DUF4325 domain-containing protein (Oceanospirillaceae): a nanobody worked through substitution by substitution

The target is a DUF4325 domain-containing protein from Oceanospirillaceae, possibly one domain of it: MKTYKMQEIFGIVCGDGTKALTFLKDCVLPSLQEKNSTVFDFEGVRVLSSSFSNALFGNLIINEGKSALTQIRFVNTSSLVQSEIKSGITLGLSKHSMKWHSEAITA

Starting nanobody, numbered sequentially from its first residue: QVKLEESGGGLVQAGGSLRLSCAASGSTSGLIIMGWFRQAPGKEREFVADIMTKTGITYYADSVKGRFTIYRDNYKNTVYLQMNSLKPEDTAVYYCNAYDLDRLQYYWGQGTQVTVSS

Predicted complex (target, then binder):
């Protein structure tokens, strides 16, 4: 099991989609491909931007498919953070379900 | 907040059929995926089938494709797994699961035993 303390990694505001993509590629995708369960701990995070959530969680689902949802959990989320996570997951499921020719983000 | 109740398991001879049911109750409006996993003795839990509740798109494990059919009823809170041409290797505890997008988590049923005798 791998726990990412998001406030420690990104600060009170998780807003930078480029940093989110790098984190996905370098940390999250390798861990999921080794079949580790993953926890995203949002203790201390006040803001999660749409660009960050789409970049991290949207692309996670595009790359790994809906099966990744059995491996990940979200804890210590405010209602605003939950709303942004939901939006990112929804976008990823929409693009993956359509089976359009999209490239997955790889490590 | 979401409770899943499986039914329909039992003992059946090879080549036979069973239909599993899973009724979801509680706060079910956020459920976007409903489906089935199974676990045979001494093996890891494996995916069987699921359905996207808003689009109706279905997915099947290769081992059951063509033999099993997943579908929902008109009320959207119950899913069924029709299992035809059953084989002894289908023997397992079958677990219903559902993903709740509003709560960002899976819910799991307690399981129902399916035993296929030769």
């Amino acid at each position: 099991m791998k726990t990412y303390k998001m406030q420690e990694i990104f600060g009170i505001v998780c807003g930078d989609g480029t940093k989110a993509l790098t984190f996905l590629k370098d940390c999250v995708l390798p861990s999921l491909q080794e079949k580790n369960s993953t926890v995203f701990d949002f203790e201390g995070v006040r803001v999660l931007s749409s660009s960050f959530s789409n970049a991290l969680f949207g692309n996670l689902i595009i790359n790994e498919g809906k099966s990744a949802l059995t491996q990940i959990r979200f804890v210590n989320t405010s209602s605003l953070v939950q709303s942004e996570i939901k939006s990112g997951i929804t976008l990823g499921l929409s693009k993956h379900s359509m089976k359009w020719h999209s490239e997955a983000i790889t490590a | 907040q979401v409770k899943l109740e499986e039914s329909g398991g039992g003992l059946v001879q090879a080549g036979g059929s069973l239909r599993l049911s899973c009724a979801a109750s509680g706060s079910t409006s956020g459920l976007i995926i409903m489906g089935w996993f199974r676990q045979a003795p001494g093996k890891e839990r494996e995916f069987v089938a699921d359905i996207m509740t808003k689009t109706g798109i279905t997915y099947y494990a290769d081992s059951v494709k063509g033999r099993f059919t997943i579908y929902r009823d008109n009320y959207k809170n119950t899913v069924y797994l029709q299992m035809n041409s059953l084989k002894p290797e289908d023997t397992a505890v079958y677990y219903c699961n559902a993903y709740d997008l509003d709560r960002l988590q899976y819910y799991w049923g307690q399981g129902t035993q399916v035993t296929v005798s030769s």

Every structure and every outcome below is a computer prediction about the binding interface, not a laboratory measurement.

1. Modeling suggests that, upon I32->V in CDR1 and T58->I in CDR2, the binder gains affinity for the target. Neither position explains this directly: residue 32 only grazes the target's L93 before and after, and residue 58 has no lasting contact either way. The new contacts come from unchanged binder residues, with M52 now reaching L93, I57 reaching H101 and W108 reaching T70. Perhaps the more hydrophobic I58 helps CDR2 settle, but the two substitutions are not separated. Both are carried forward.

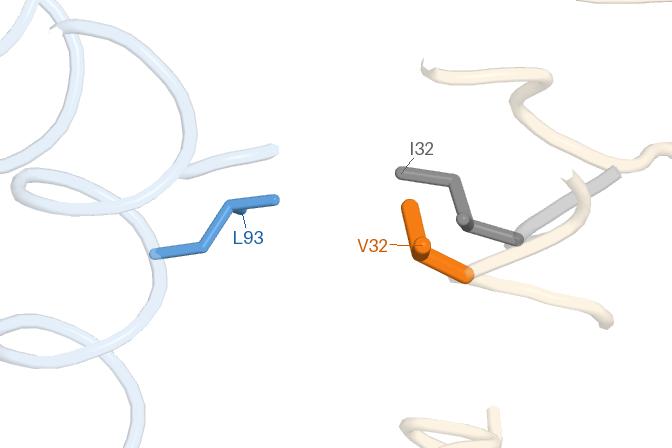
Close-up of I32->V, with the old side chain in gray, the new one in orange and the target's L93 in blue. Dashes in these pictures mark polar contacts in a single prediction; the text follows the consensus of the predictions, so the two can differ.

2. The predicted effect of D50->S (CDR2) together with Y99->F (CDR3) on binding is strongly negative. In the running best, the binder's D50 forms a salt bridge with the target's K66, and Y99 rests against L69. The model cannot place the new version with confidence, so there are no new contacts to compare. A likely factor is that serine has no charge to offer K66, though Y99->F, which removes only a hydroxyl, can't be cleared. The design from step 1 stays.

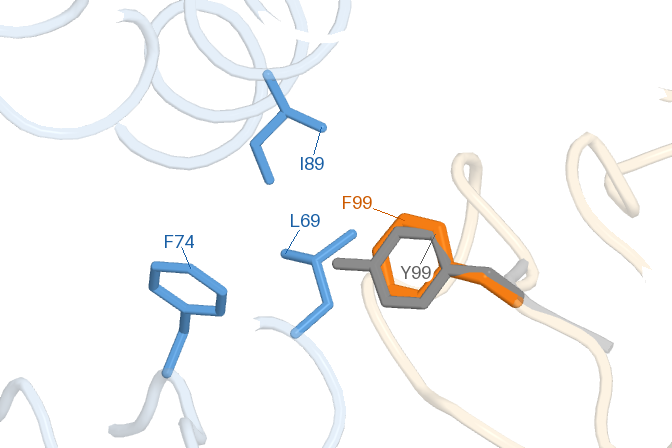
Close-up of Y99->F, with the target's L69, F74 and I89 drawn.

3. Under Q105->L, a single substitution in CDR3, predicted binding to the target is better. The contacts don't say why. Q105 has no lasting contact with the target, and neither does L105. Since nothing else changes in this step, the gain does belong to this substitution, but its source lies somewhere the contact list doesn't show. L105 joins the running best.

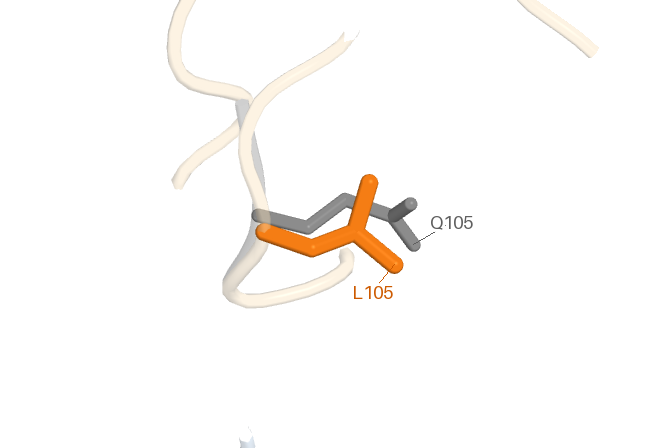
Close-up of Q105->L, where no target residue is close enough to be drawn.

4. I33->F (CDR1) plus L101->M (CDR3): a much worse binder, by prediction. Before the change, I33 sits against the target's K66, while L101 covers K86 and I89 on a helix. Afterwards the model has no trustworthy placement for the binder, so the fate of those contacts is unknown. Phenylalanine is bulkier than isoleucine and may not fit beside K66, but methionine could equally be at fault. Neither is kept.

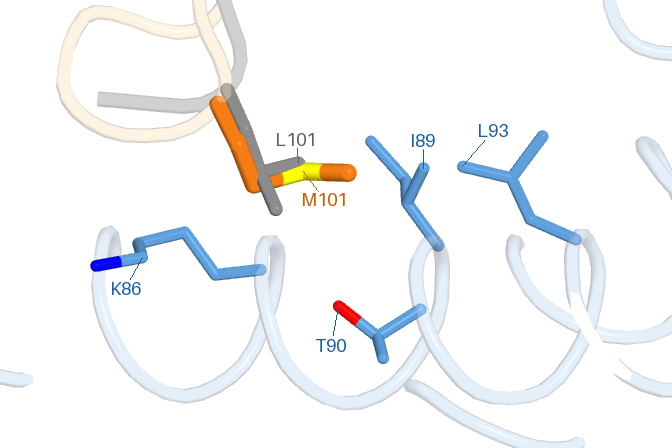
Close-up of L101->M, with the target's K86, I89, T90 and L93 drawn.

5. Modeling suggests that, upon D50->E (CDR2) and Y106->R (CDR3), the binder loses a great deal of affinity for the target. D50 starts out paired with the target's K66, and Y106 lies on L69 and T70. Glutamate keeps the negative charge on a longer side chain, while arginine takes away the aromatic ring over L69 and T70. Losing that ring is a plausible cause, but the complex is no longer placed reliably and the two substitutions can't be told apart. The running best is unchanged.

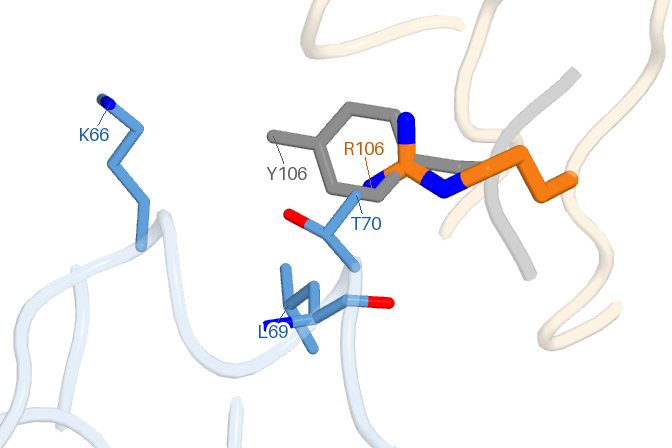
Close-up of Y106->R, with the target's K66, L69 and T70 drawn.

6. The predicted effect of D50->E with Y106->L on binding is again strongly negative. This pair repeats the glutamate at 50 but puts a hydrophobic residue at 106 instead of a charged one. Leucine suits a neighbor like the target's L69 better than arginine does, yet the model still finds no dependable arrangement. So the added charge at 106 can't be the whole story of step 5. Loss of the tyrosine ring and the longer acid at 50 both remain suspects, and the running best still carries D50 and Y106.

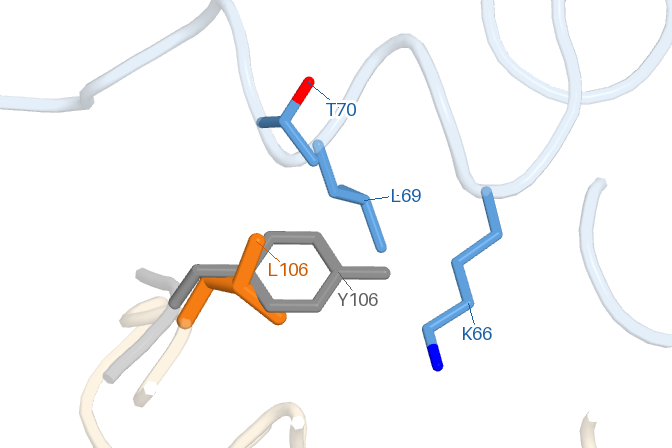
Close-up of Y106->L, with the target's K66, L69 and T70 drawn.

7. Under K54->R and I57->Y, both in CDR2, predicted binding to the target is better. Position 54 has no lasting contact before or after, and its positive charge is preserved. Position 57 changes visibly: I57 only brushes the target's S97 and H101, whereas Y57 lies firmly against both. The larger aromatic side chain probably offers more surface to them, though the pair was never split. R54 and Y57 both go into the running best.

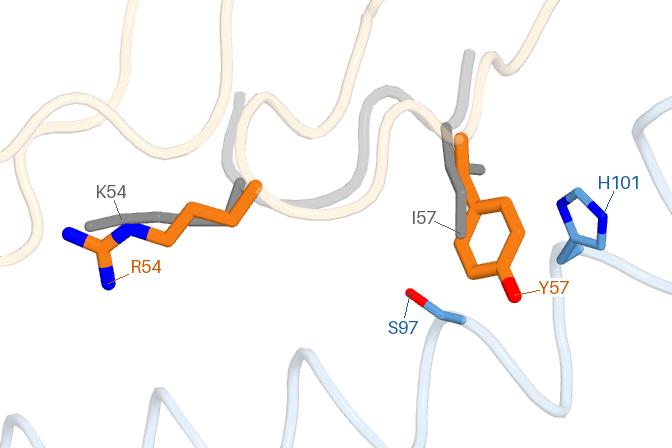
Close-up of I57->Y and K54->R, with the target's S97 and H101 drawn.

8. L101->Y, alone in CDR3: a much worse binder, by prediction. L101 covers the target's K86 and I89, and with tyrosine there the model loses confidence in how the two proteins meet. Because this is the only change, the loss can be pinned on it. Tyrosine is larger than leucine and carries a polar hydroxyl, so it may be too big or too polar for this spot. L101 stays.

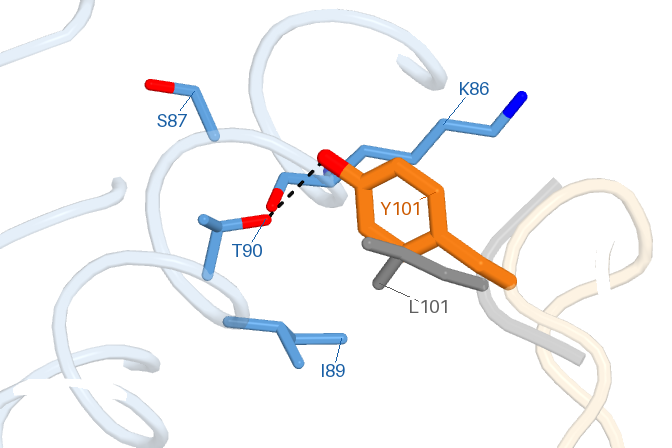
Close-up of L101->Y, with the target's K86, S87, I89 and T90 drawn.

9. Modeling suggests that, upon Y57->Q (CDR2) and L104->F (CDR3), the binder loses much of its affinity for the target. F104 actually touches more than L104 did, adding Q82 and I89 to F74, I85 and K86. Q57, however, loses the contacts Y57 made with S97 and H101. The whole binder also shifts, and F37 drops T70 while Y59 drops H96 and W100. The wider contact at 104 apparently doesn't make up for those losses, whichever substitution causes them. Neither is kept.

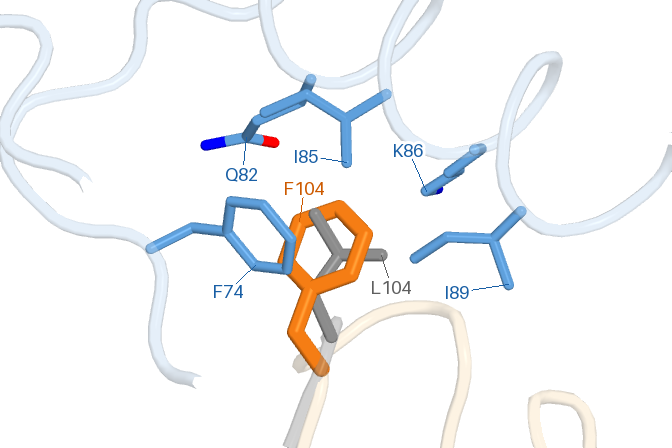
Close-up of L104->F, with the target's F74, Q82, I85, K86 and I89 drawn.

10. The predicted effect of M52->V (CDR2) with Y106->L (CDR3) on binding is strongly negative. M52 spans the target's K66 and L93, and Y106 covers L69 and T70. No reliable placement comes out for the changed binder. Valine is shorter than methionine and may not reach as far, but Y106->L is back as well, this time with D50 intact. That makes the longer acid at 50 unnecessary for a failure, without proving that residue 106 is the cause. The running best stands.

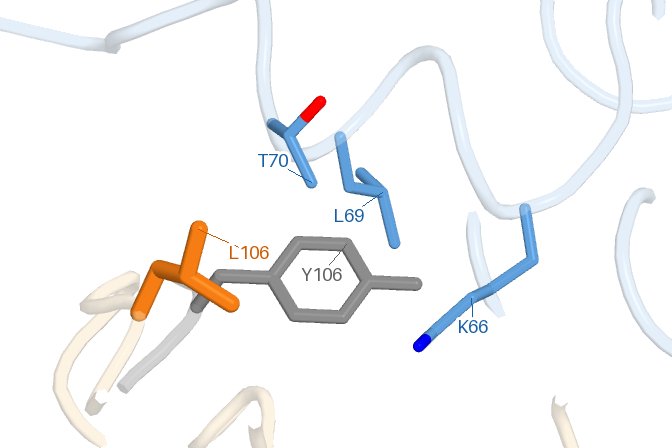
Close-up of Y106->L, with the target's K66, L69 and T70 drawn.

11. Under Y57->I (CDR2) and L101->F (CDR3), predicted binding to the target is far worse. I57 restores the starting residue and merely skims S97, losing H101. F101 still covers K86 and I89, just as L101 did. Elsewhere, the binder's Y59 lets go of H101 and D102 loses its salt bridge with K86. The lost charge pair and the smaller side chain at 57 may both contribute, but the step can't apportion blame. Y57 and L101 remain.

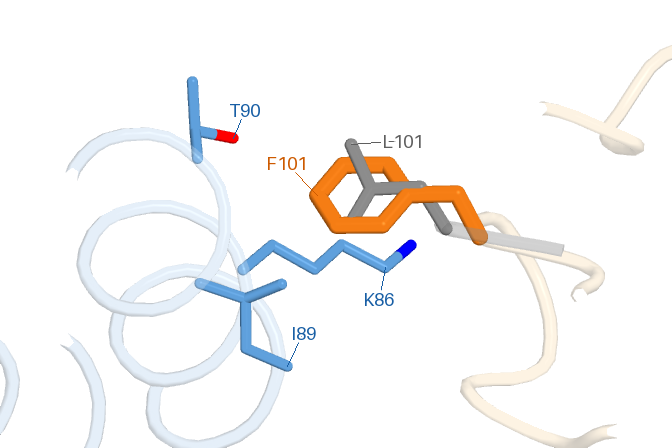
Close-up of L101->F, with the target's K86, I89 and T90 drawn.

12. M52->Y plus Y57->A, both in CDR2: a much worse binder, by prediction. Y52 keeps L93 and picks up S97 but gives up K66, which M52 had covered. A57 holds S97 and loses H101. D50 gains some packing on K66, while Y59 loses both H96 and H101. Alanine's small side chain probably leaves a gap where Y57 was, though the bulky ring at 52 may also disturb the loop. Neither is carried forward.

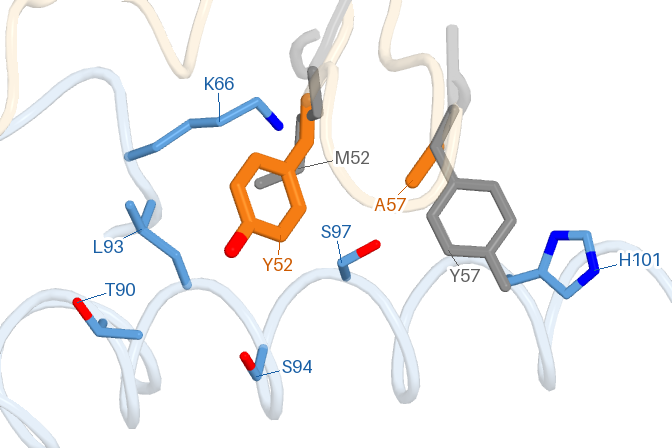
Close-up of M52->Y and Y57->A, with the target's K66, T90, L93, S94, S97 and H101 drawn.

13. Modeling suggests that, upon L101->P in CDR3, the binder loses a great deal of affinity for the target. This is another single substitution, so the loss is its own. L101 rests on K86 and I89; with proline, the model no longer settles on a believable complex. Proline is smaller and makes the backbone more rigid, which may stop the loop from taking the shape it needs. The running best keeps L101.

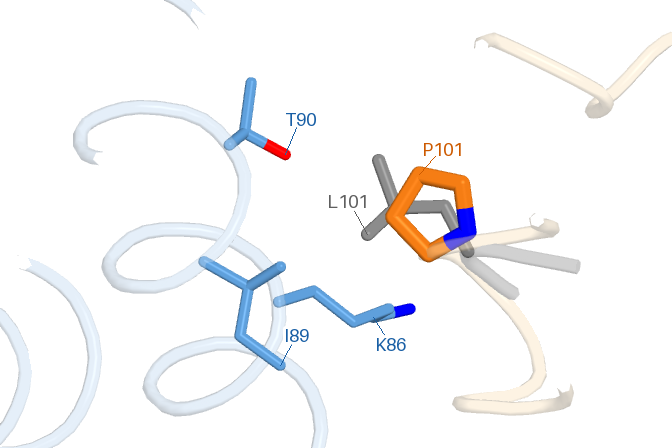
Close-up of L101->P, with the target's K86, I89 and T90 drawn.

14. The predicted effect of D50->T with I58->V, both in CDR2, on binding is strongly negative. This time the complex can be inspected. T50 still leans on the target's K66, but the salt bridge is gone. V58 makes only a glancing contact with E103 and A104, where I58 had an equally slight one with I105. Y59 also loses H101. Losing the negative charge opposite K66 is the likeliest reason, though I58->V is not ruled out. D50 and I58 stay.

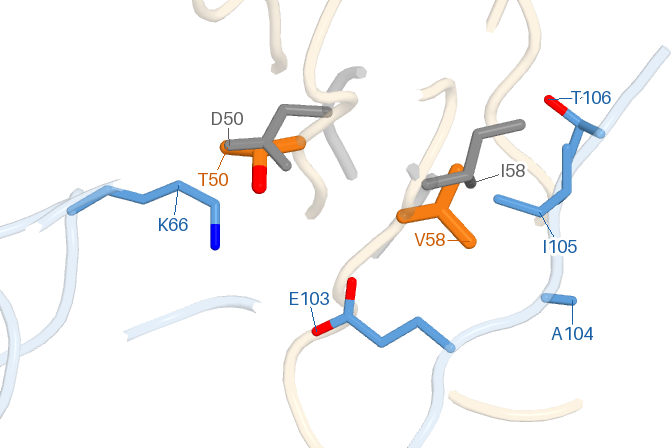
Close-up of I58->V and D50->T, with the target's K66, E103, A104, I105 and T106 drawn.

15. Under I33->Y, alone in CDR1, predicted binding to the target is far worse. On contacts, this looks like an upgrade: Y33 still packs against K66, adds L69, and its side chain hydrogen-bonds to the backbone of K66. The only listed loss is Y59's contact with H101. The contacts don't really account for so large a drop; perhaps the bulky ring forces a strained fit that they don't show. I33 is retained.

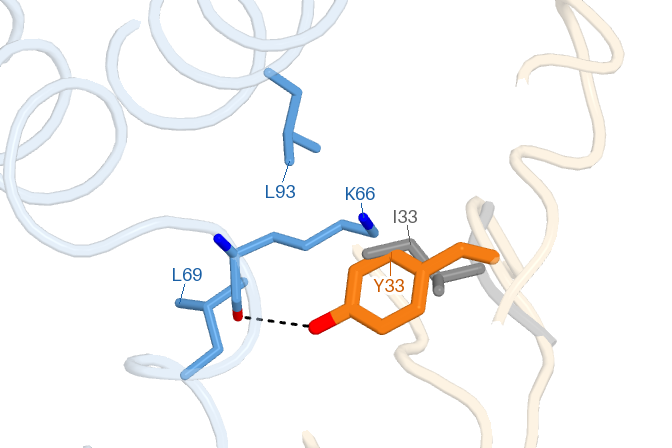
Close-up of I33->Y, with the target's K66, L69 and L93 drawn.

16. D102->R plus Y106->I, both in CDR3: a much worse binder, by prediction. D102 pairs with the target's K86, and Y106 covers L69 and T70. The model offers no firm placement for the altered binder. Arginine at 102 would set positive against positive at K86, which is likely to repel, but Y106->I removes the aromatic ring at the same time. The running best keeps both original residues.

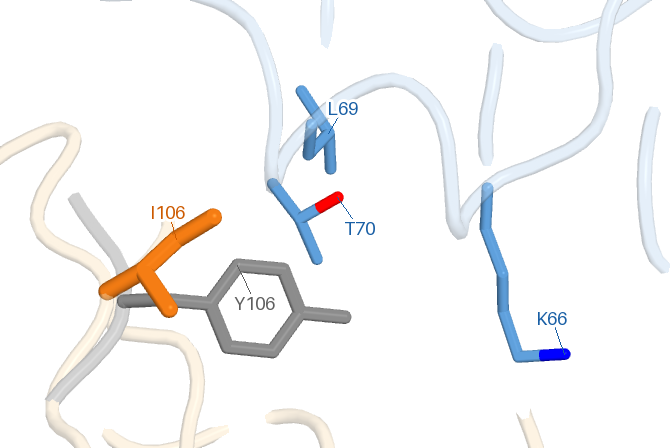
Close-up of Y106->I, laid onto the earlier design's pose, with the target's K66, L69 and T70 drawn.

17. Modeling suggests that, upon M52->L (CDR2) and R103->A (CDR3), the binder gains affinity for the target. L52 keeps K66 but gives up L93, and position 103 has no lasting contact either way. Around them, D50 now packs on K66 as well, Y57 reaches S102, and the backbone of I58 hydrogen-bonds to the backbone of E103. Leucine's compact hydrophobic side chain may let CDR2 sit closer, but the two substitutions come together. Both are carried forward.

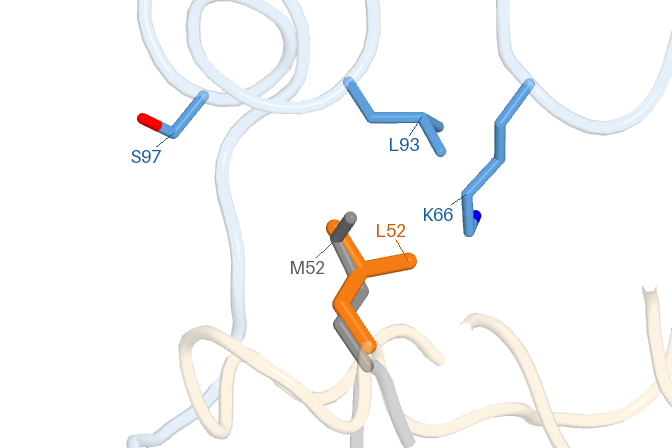
Close-up of M52->L, with the target's K66, L93 and S97 drawn.

18. The predicted effect of T55->S with I58->T, both in CDR2, on binding is strongly negative. I58 packs on T106 and its backbone hydrogen-bonds to E103 and A104; T58 merely touches H101. Residue 55 makes only slight contact throughout, moving from I105 to S97. Y57 gains H101 but loses S102, Y59 also loses S102, and Y60 loses E103. Threonine is less hydrophobic than isoleucine and probably holds this edge less well, though T55->S is not excluded. Neither is kept.

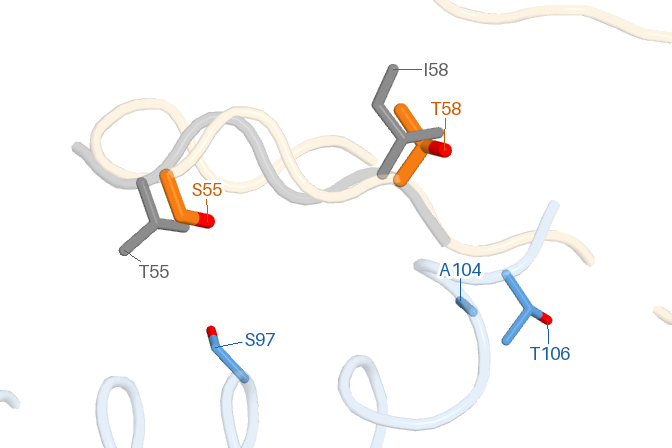
Close-up of I58->T and T55->S, with the target's S97, A104 and T106 drawn.

The overall best is therefore the design from step 17, carrying I32->V, M52->L, K54->R, I57->Y, T58->I, R103->A and Q105->L, and it is predicted to bind far better than the start: QVKLEESGGGLVQAGGSLRLSCAASGSTSGLVIMGWFRQAPGKEREFVADILTRTGYIYYADSVKGRFTIYRDNYKNTVYLQMNSLKPEDTAVYYCNAYDLDALLYYWGQGTQVTVSS

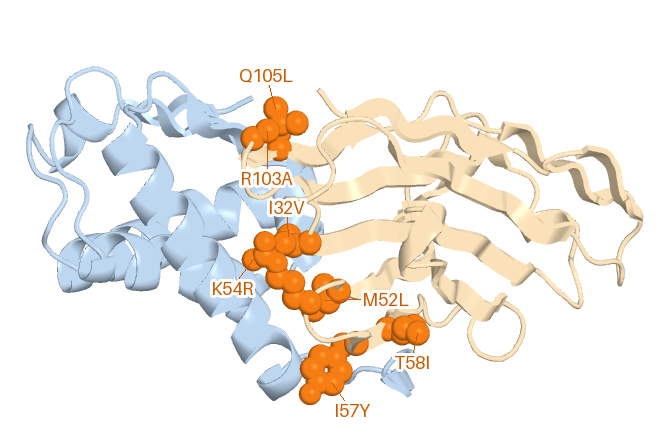
The whole complex, with the target in pale blue, the binder in pale orange and the side chains that differ from the start as orange spheres.

What does this target want from a binder? The predictions favor an acid at 50 facing K66: serine, threonine and glutamate all fail there, though always alongside another change. An acid at 102 facing K86 looks similarly useful, on thinner evidence.

Between those charges, the target favors hydrophobic contact. Leucine at 101, over K86 and I89, has the firmest support, since tyrosine and proline each fail alone. Isoleucine at 33 is preferred over tyrosine, also tested alone. Tyrosine at 106, over L69 and T70, looks important, as arginine, leucine and isoleucine all fail, but never by themselves. Leucine at 104 fills the area around F74, Q82 and I85.

In CDR2, the predictions favor leucine at 52, tyrosine at 57 and isoleucine at 58, next to Y59, which spans K66 and the H96 to S102 stretch. Those preferences rest on paired changes. What to avoid is losing the charge opposite K66, putting a bulky ring at 33, or replacing L101. Extra contacts alone are a poor guide: steps 9 and 15 add some at the substituted position and still score far worse, while Q105->L helps without touching the target.